Mutating an antibody Fv against a CopG family transcriptional regulator

The target was a CopG family transcriptional regulator from Nitrososphaerota, possibly a single domain of the full protein.

Target sequence: MEKDSKIKTRTVSFRIPEDVLHEIEKVAKTKLISTNGLINQILTQYTSWDKYEDRITMFRVPGESLQHILLHLDEVRRGEAVDIIFNIIRDWTLVSKKKFDIFSCLDTLEVYCRMVGVSIEDRVSNGVRSFVIMHNLGQNASILISDLAHKIFWELTRKKIETELTKTTVIAKVTTDF

The binder, an antibody Fv, started as: VH: EVQLQESGPSLVKPSQTLSLTCSVTGDSLKGLMWSWIRKFPGNKLEYMGYIFYKDVEDYHPSLKSRISITRDTSKNQYYLQLNSVTTEDTATYYCARSFLDYWGQGTSVTVSS VL: DIVLTQSPATLSVTPGDSVSLSCRASQSVDNLLHWYQQKSHESPRLLIKYAFQLESGIPSRFSGSGSGTDFTLSINSVETEDFGMYFCQQAGELPFTFGGGTKLEIK

Predicted structure:
Amino acid sequence: MEKDSKIKTRTVSFRIPEDVLHEIEKVAKTKLISTNGLINQILTQYTSWDKYEDRITMFRVPGESLQHILLHLDEVRRGEAVDIIFNIIRDWTLVSKKKFDIFSCLDTLEVYCRMVGVSIEDRVSNGVRSFVIMHNLGQNASILISDLAHKIFWELTRKKIETELTKTTVIAKVTTDF
Amino acid sequence: EVQLQESGPSLVKPSQTLSLTCSVTGDSLKGLMWSWIRKFPGNKLEYMGYIFYKDVEDYHPSLKSRISITRDTSKNQYYLQLNSVTTEDTATYYCARSFLDYWGQGTSVTVSS
Amino acid sequence: DIVLTQSPATLSVTPGDSVSLSCRASQSVDNLLHWYQQKSHESPRLLIKYAFQLESGIPSRFSGSGSGTDFTLSINSVETEDFGMYFCQQAGELPFTFGGGTKLEIK
């Protein structure tokens, strides 16, 4: 049975400085993807994420520097950071979407994760929804992300969630009846 | 400790512009929504609008044609401007932070000849 | 705009009584409802956030319940400093809207 699910595309042409194109080709080769594939990833990131960068106070920092800074957060300071991040996400969600609920908050979190270089994958299996969050910022980042996830679901849904942590991954599990 | 303080005239004539200042101490204006709310005689509260990072703002639809909210981060102040006021704009005006967790003390404004 | 209806408009009680104040929303606001107290000549003070979470520094005799469209603020054993106005506010979408208030007064 045949289904038409292909995304519509158009072919367009651009003039690109040769040195910029050579750099893009090198990066595509390193990532084991086509030059066209990389260009589409870049454009998709701009239209989905990077155009919002100037809507909140954001800085690009080396992940290793942030990982080192996070080593020095104790439980109290981590709780303060979680509160600040939650307040920023809430206000940004209201400004951009005019509505703040668990769904609009999770949408905003996906944008935020992309901006800071954190990936998030959403899965549903057997009545359990799992958010797999991958980063390279170390154990203290995983603890901070976990604390933020617990706060978001508690504040917005009264659900306690379960989290599983490694130095690079947070898996947050919640029932799908939210 | 976060404190907000409204200041401005207590009496404004009809058709003039109402201008109010909110001075904030104990927090920076950056990173959150900063709001204006008014309370009419009879205890009705109305959310007027907000200003956000990079001067993004929005307003209650009924006020959109005559309201402006601006800020000066160097003074840690934000401002309300309401044009073409009438006696129906007589109210106590409050500034408030974010999800309205901290409010100023309020300033009473009367619009009359 | 989401309309919030508070009832009763006035509630007269004796210190030591336990009371409940109602707020109904014209459409669901999930858990995104806050409660404020305003005493004479003061600014509103946040009591309860997200329907049931007690704000820091607020006495435990205050509690909140409900979700969706029907919300309740409860005061267990009213004290003399509790008399004043109580407002609900929906925080689920802009513009934020407020209820008309309930006046809690001494009987």
């Amino acid at each position: 049975m045949e289904k038409d699910s292909k995304i519509k595309t158009r072919t367009v042409s651009f003039r690109i400085p040769e040195d910029v194109l050579h750099e893009i080709e090198k990066v595509a080769k390193t990532k084991l993807i086509s030059t066209n594939g990389l260009i589409n990833q870049i454009l998709t990131q701009y239209t989905s994420w990077d155009k919002y960068e100037d809507r909140i106070t954001m800085f690009r920092v080396p992940g290793e520097s942030l990982q080192h800074i996070l080593l020095h957060l104790d439980e109290v300071r981590r709780g303060e950071a979680v509160d600040i991040i939650f307040n920023i996400i809430r206000d940004w969600t209201l400004v951009s979407k005019k509505k703040f609920d668990i769904f609009s908050c999770l949408d905003t979190l996906e944008v935020y994760c992309r901006m800071v270089g954190v990936s998030i994958e959403d899965r549903v299996s057997n009545g359990v929804r799992s958010f797999v969050i991958m980063h390279n910022l170390g154990q203290n980042a995983s603890i901070l992300i976990s604390d933020l996830a617990h706060k978001i679901f508690w504040e917005l849904t009264r659900k306690k969630i379960e989290t599983e942590l490694t130095k690079t991954t947070v898996i947050a599990k919640v029932t799908t009846d939210f | 400790e976060v404190q907000l303080q409204e200041s401005g005239p207590s009496l404004v004539k009809p058709s003039q512009t109402l201008s109010l200042t909110c001075s904030v101490t104990g927090d920076s204006l950056k990173g959150l929504m900063w709001s204006w709310i008014r309370k009419f005689p009879g205890n009705k509260l109305e959310y007027m609008g907000y200003i956000f990072y990079k001067d993004v703002e929005d307003y209650h639809p009924s006020l959109k044609s005559r309201i402006s909210i601006t800020r000066d981060t160097s003074k840690n102040q934000y401002y309300l401007q309401l044009n073409s006021v009438t006696t129906e704009d007589t109210a106590t005006y409050y500034c408030a932070r974010s999800f309205l967790d901290y409010w100023g003390q309020g300033t009473s404004v009367t619009v009359s000849s | 705009d989401i309309v919030l209806t508070q009832s009763p408009a006035t509630l007269s009680v004796t210190p030591g009584d336990s009371v409940s104040l109602s707020c109904r929303a014209s459409q669901s606001v999930d858990n995104l409802l806050h409660w404020y107290q305003q005493k004479s000549h003061e600014s509103p003070r946040l009591l309860i956030k997200y329907a049931f979470q007690l704000e820091s520094g607020i006495p435990s005799r205050f509690s909140g319940s409900g979700s969706g469209t029907d919300f309740t603020l409860s005061i267990n054993s009213v004290e003399t400093e509790d008399f004043g106005m109580y407002f609900c506010q929906q925080a689920g979408e802009l513009p934020f809207t407020f209820g008309g208030g309930t006046k809690l007064e001494i009987k």

The site comprised helical residues within the target's Phe86–Val95 and Trp154–Thr157, along with loop residues Asp54–Thr57, Lys98–Asp101 and Arg158. All structures and outcomes here were computed, and none was measured. Antibody residues are numbered sequentially along each chain and labelled heavy-chain or light-chain; all others belong to the target. Each round mutated the working design, the best one so far, and was compared with it.

Round 1. Introducing light-chain F52Y/Q53R greatly decreased predicted affinity. Light-chain Phe52 had rested against Arg158, and light-chain Gln53 had hydrogen-bonded to Glu155. The variant could not be placed reliably on the target, so no new contacts could be read. Adding positive charge near Arg158 may have been costly, but neither mutation was tested alone. Both were dropped.

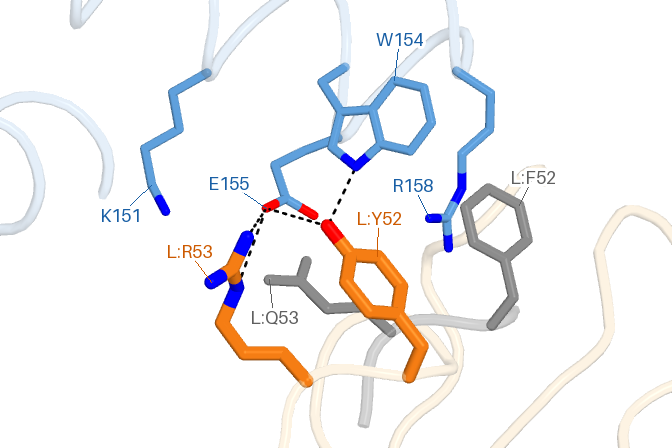
Light-chain F52Y/Q53R near target Trp154, Glu155 and Arg158, with old side chains gray, new ones orange and target residues blue. Dashes in these pictures mark polar contacts in a single prediction; the text follows the consensus of the predictions, so the two can differ.

Round 2. The heavy-chain F99V variant was predicted to bind far more strongly and became the working design. This CDR-H3 position lay against Arg90 both before and after, so the contacts alone did not explain the gain. A compact valine may have fitted beside the helix more easily than an aromatic ring.

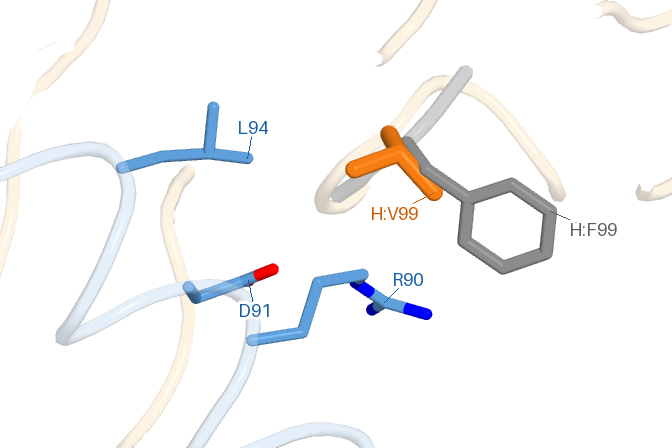
Heavy-chain F99V beside target Arg90, Asp91 and Leu94.

Round 3. For light-chain L94Y, predicted affinity was lower. The CDR-L3 leucine had touched the target's Leu94 and Lys98. Tyrosine kept the Lys98 contact and its backbone hydrogen bond but lost the target's Leu94, while heavy-chain Phe52 lost Trp92. The longer ring probably suited this hydrophobic patch less well, and leucine stayed.

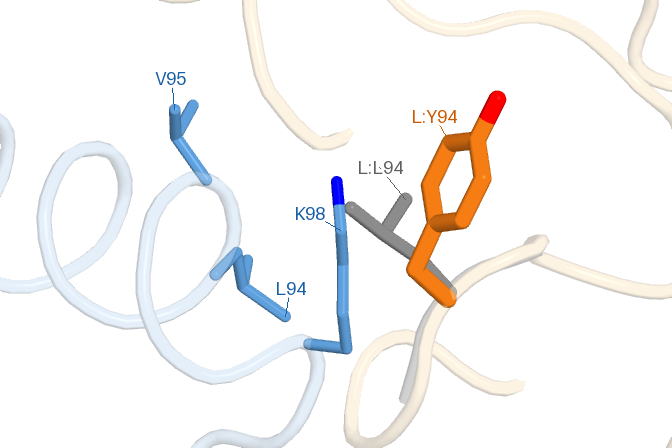
Light-chain L94Y beside target Leu94, Val95 and Lys98.

Round 4. Following heavy-chain V99I with light-chain L94M, the target was expected to be bound far worse. Isoleucine still met Arg90, and methionine preserved the contacts with the target's Leu94 and Lys98. Unchanged partners left the loss unexplained, though side-chain shape may have mattered at either position. Neither mutation was kept.

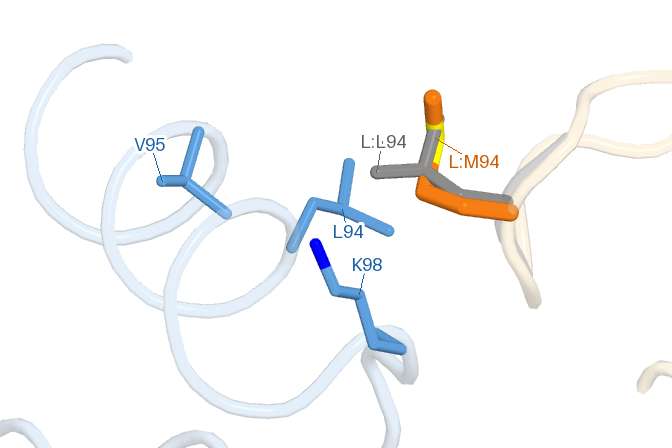
Light-chain L94M beside target Leu94, Val95 and Lys98.

Round 5. In the heavy-chain L32F/M33F/Y53W variant, modelled recognition was much poorer. Heavy-chain Leu32 had nestled against Asn87, Ile88 and Asp91, whereas phenylalanine only grazed Asp91. Heavy-chain Phe33 kept its packing but lost the backbone hydrogen bond to Asp91, and heavy-chain Trp53 gave up Asp54 and Thr57. The larger rings may together have displaced these loops, and the set was rejected.

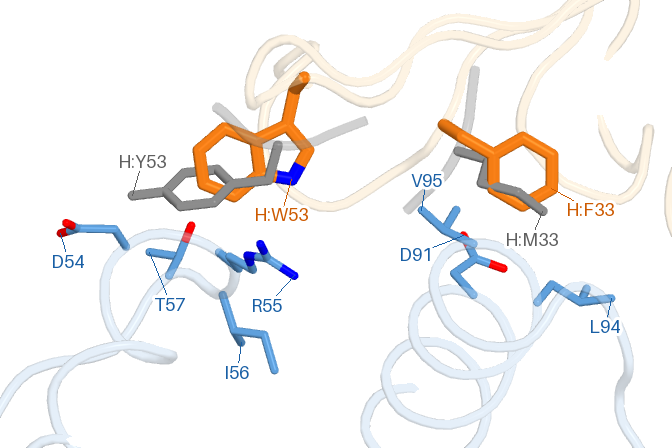
Heavy-chain M33F/Y53W near target Asp54–Thr57, Asp91, Leu94 and Val95.

Round 6. Heavy-chain M33I was about neutral for predicted binding. Like methionine, isoleucine lay against the target's Asp91, Leu94 and Val95 and made the backbone hydrogen bond to Asp91. Either aliphatic side chain apparently served, and methionine remained.

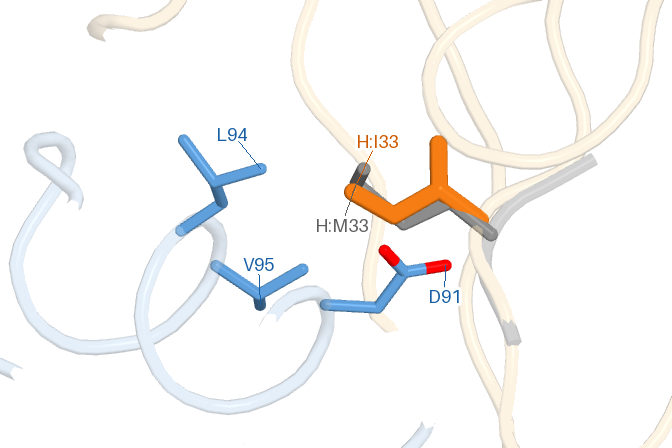
Heavy-chain M33I beside target Asp91, Leu94 and Val95.

Round 7. Introducing heavy-chain Y53M with light-chain G92L/L94A sharply reduced predicted affinity. The methionine lost Asp54 and Thr57. Light-chain Leu92 added contact with Lys99, but light-chain Ala94 lost the target's Leu94 and its backbone bond to Lys98. Light-chain hydrogen bonds to Arg90 and Glu155 also disappeared. With losses so widespread, no single mutation could be blamed, and none was retained.

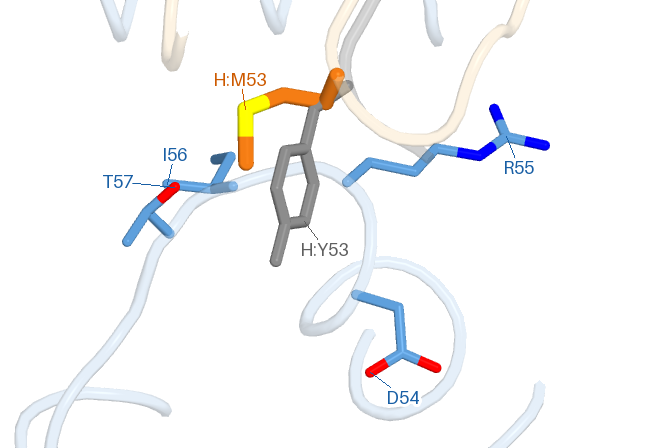
Heavy-chain Y53M beside target Asp54, Arg55, Ile56 and Thr57.

Round 8. The variant combining heavy-chain S98A with light-chain F96H was predicted to bind far more weakly. Heavy-chain Ser98 had hydrogen-bonded to Arg90 and Asp91, and light-chain Phe96 had covered the target's Leu94. No dependable bound structure emerged. Removing a hydroxyl and making a hydrophobic contact more polar were both plausible causes, and the pair was discarded.

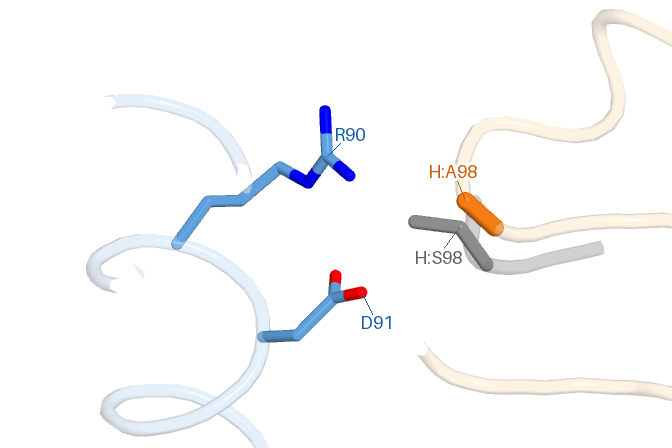
Heavy-chain S98A beside target Arg90 and Asp91.

Round 9. For heavy-chain L32Y/S98G/V99M, computed affinity was far lower. The tyrosine retained only Asn87 of leucine's partners, glycine gave up serine's hydrogen bonds to Arg90 and Asp91, and methionine still met Arg90. The light-chain bonds to Arg90 and Glu155 were lost too. The polar network around the helix seemed to have loosened, and the working design stood.

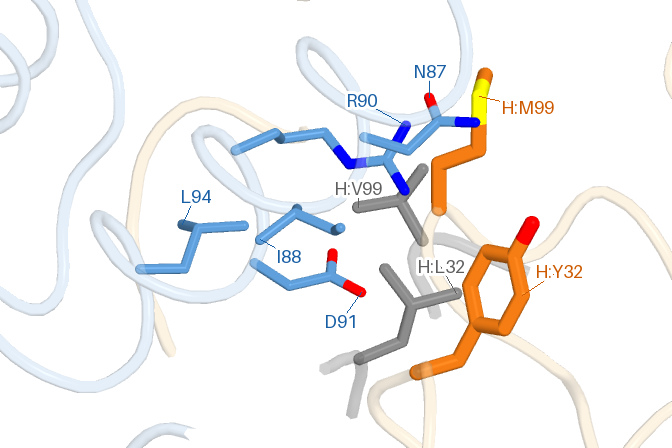
Heavy-chain L32Y/V99M near target Asn87, Ile88, Arg90, Asp91 and Leu94.

Round 10. Following heavy-chain F52Y, the target was expected to be bound about as well. The CDR-H2 ring stayed on Val95 while exchanging Trp92 for Arg55. The added hydroxyl seemed tolerated without benefit, so phenylalanine was kept.

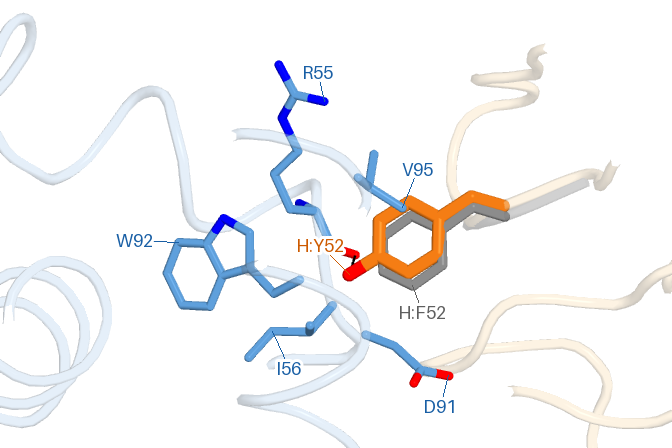
Heavy-chain F52Y among target Arg55, Asp91, Trp92 and Val95.

Round 11. In the light-chain N31Y/G92Y variant, predicted recognition improved. Light-chain Tyr31 gave up asparagine's hydrogen bond to the Glu155 backbone, kept Arg158 and reached Thr157. Light-chain Tyr92 preserved glycine's backbone bond to Phe100 while adding packing on Lys99 and Phe100. Aromatic rings can lie along long lysine and arginine side chains, and the extra coverage probably helped. Both mutations entered the working design.

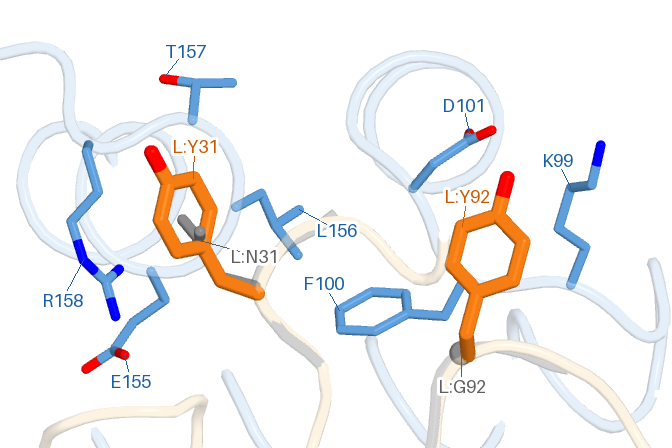
Light-chain N31Y/G92Y near target Lys99–Asp101 and Glu155–Arg158.

Round 12. Heavy-chain Y53Q with light-chain F52D/A91F was favorable for predicted binding. The glutamine traded broad contact along Asp54–Ile56 for a hydrogen bond to the Arg55 backbone, still touching that residue. Light-chain Asp52 replaced ring contacts on Trp154 and Arg158 with a salt bridge to Arg158. Light-chain Phe91, like alanine, only brushed the target, while light-chain Tyr92 gained Asp101. The new polar pairings offered a plausible explanation, though no mutation was isolated. All three were carried forward.

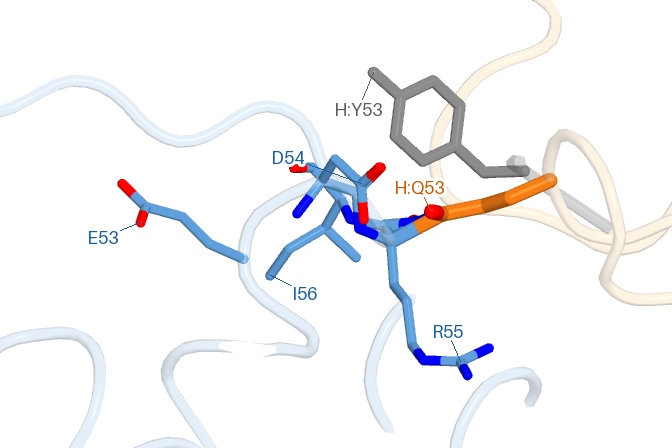
Heavy-chain Y53Q beside target Asp54, Arg55 and Ile56.

Round 13. Introducing light-chain Y31F/L32F/Y92F decreased predicted affinity. The first two positions kept their partners, Thr157 and Arg158 for one and Phe100 and Leu156 for the other. Light-chain Phe92 rested on Lys99 and Phe100 but lost tyrosine's hydrogen bond to Lys99 and its contact with Asp101. That suggested a role for the hydroxyl, without separating it from the other changes. The set was dropped.

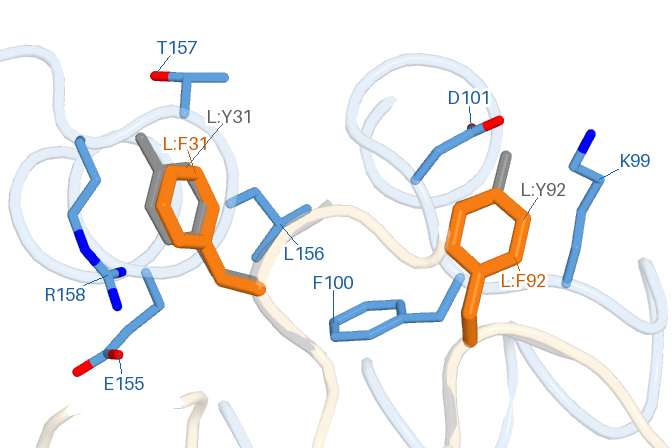
Light-chain Y31F/Y92F near target Lys99–Asp101 and Glu155–Arg158.

Round 14. The variant with heavy-chain F52G and light-chain Q53Y/F96G was predicted to bind more weakly. Heavy-chain Phe52 had by then spanned Arg55, Asp91, Trp92 and Val95, whereas glycine merely skimmed Val95. Light-chain Gly96 lost the target's Leu94, and light-chain Tyr53 hydrogen-bonded to Trp154 instead of Glu155. Contacts gained by neighboring heavy-chain residues apparently could not replace two rings, and nothing was adopted.

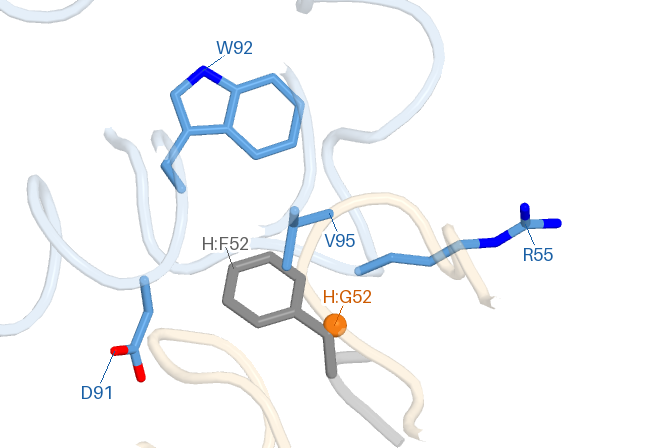
Heavy-chain F52G among target Arg55, Asp91, Trp92 and Val95.

Round 15. For heavy-chain G31L/V56E, predicted affinity was similar. Leucine settled against Ile88, which glycine had hardly reached. Glutamate turned valine's contact with Arg55 into a salt bridge and also touched Val95. The added contacts brought no clear gain, perhaps because pairing charges costs their interactions with water. Neither was carried forward.

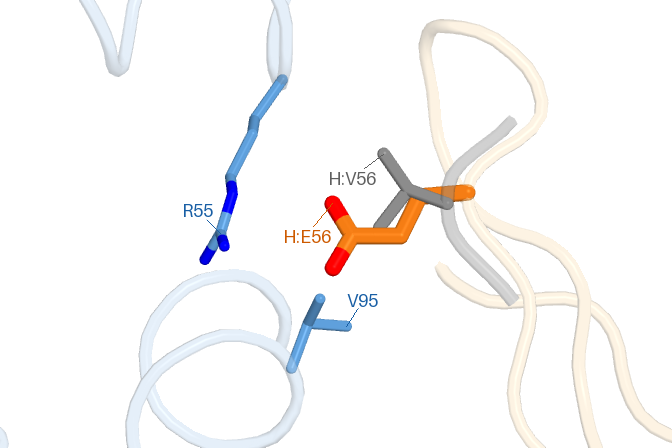
Heavy-chain V56E beside target Arg55 and Val95.

Round 16. Following heavy-chain K30R/V99L, the target was expected to be bound less well. Arginine made fuller contact with Thr57 than lysine had, leucine still met Arg90, and light-chain Tyr92 lost Asp101. These small shifts did not settle the cause, although every variant that enlarged heavy-chain Val99 had fared worse, always alongside other mutations. The pair was rejected.

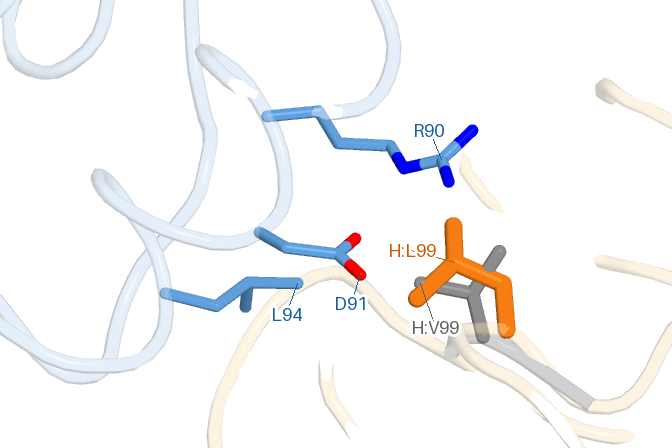
Heavy-chain V99L beside target Arg90, Asp91 and Leu94.

The best design overall came from round 12 and carried heavy-chain Y53Q/F99V and light-chain N31Y/F52D/A91F/G92Y. It was predicted to bind far better than the starting design, with a confidently modelled interface.

Final sequence: VH: EVQLQESGPSLVKPSQTLSLTCSVTGDSLKGLMWSWIRKFPGNKLEYMGYIFQKDVEDYHPSLKSRISITRDTSKNQYYLQLNSVTTEDTATYYCARSVLDYWGQGTSVTVSS VL: DIVLTQSPATLSVTPGDSVSLSCRASQSVDYLLHWYQQKSHESPRLLIKYADQLESGIPSRFSGSGSGTDFTLSINSVETEDFGMYFCQQFYELPFTFGGGTKLEIK

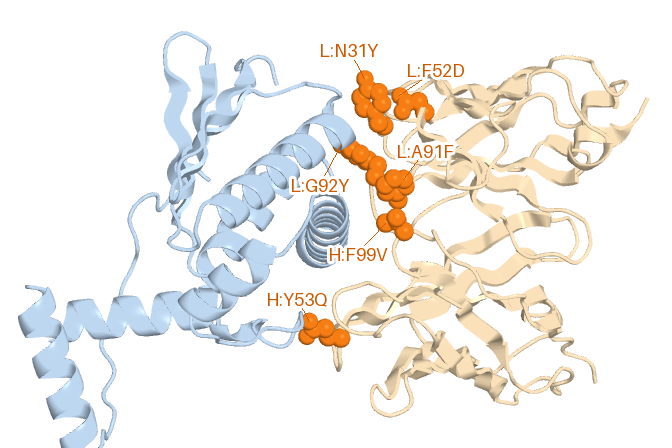
The whole final complex, with the target pale blue, the binder pale orange and side chains that differ from the start shown as orange spheres.

Against this target, the predictions favored a compact valine at heavy-chain position 99 beside Arg90, the only gain traced to a single mutation. The same helix was held by heavy-chain Ser98, hydrogen-bonded to Arg90 and Asp91, and by aliphatic side chains at heavy-chain positions 32 and 33. The hydrophobic patch at the target's Leu94 and Val95 suited phenylalanine or tyrosine at heavy-chain position 52, along with light-chain Leu94 and Phe96.

Around that core, the favored combinations placed light-chain Tyr92 at Lys99–Asp101, light-chain Tyr31 and Asp52 at Arg158, and heavy-chain Gln53 at the Arg55 backbone. They preserved the pairing of heavy-chain Asp58 with Lys98 and of light-chain Gln53 with Glu155. The predictions disfavored phenylalanine at heavy-chain position 99 and tyrosine at light-chain position 94. With less certainty, because the mutations came in groups, they also argued against other enlargements of heavy-chain Val99, rings at heavy-chain position 32, and removing the interface's hydroxyls or central aromatic side chains.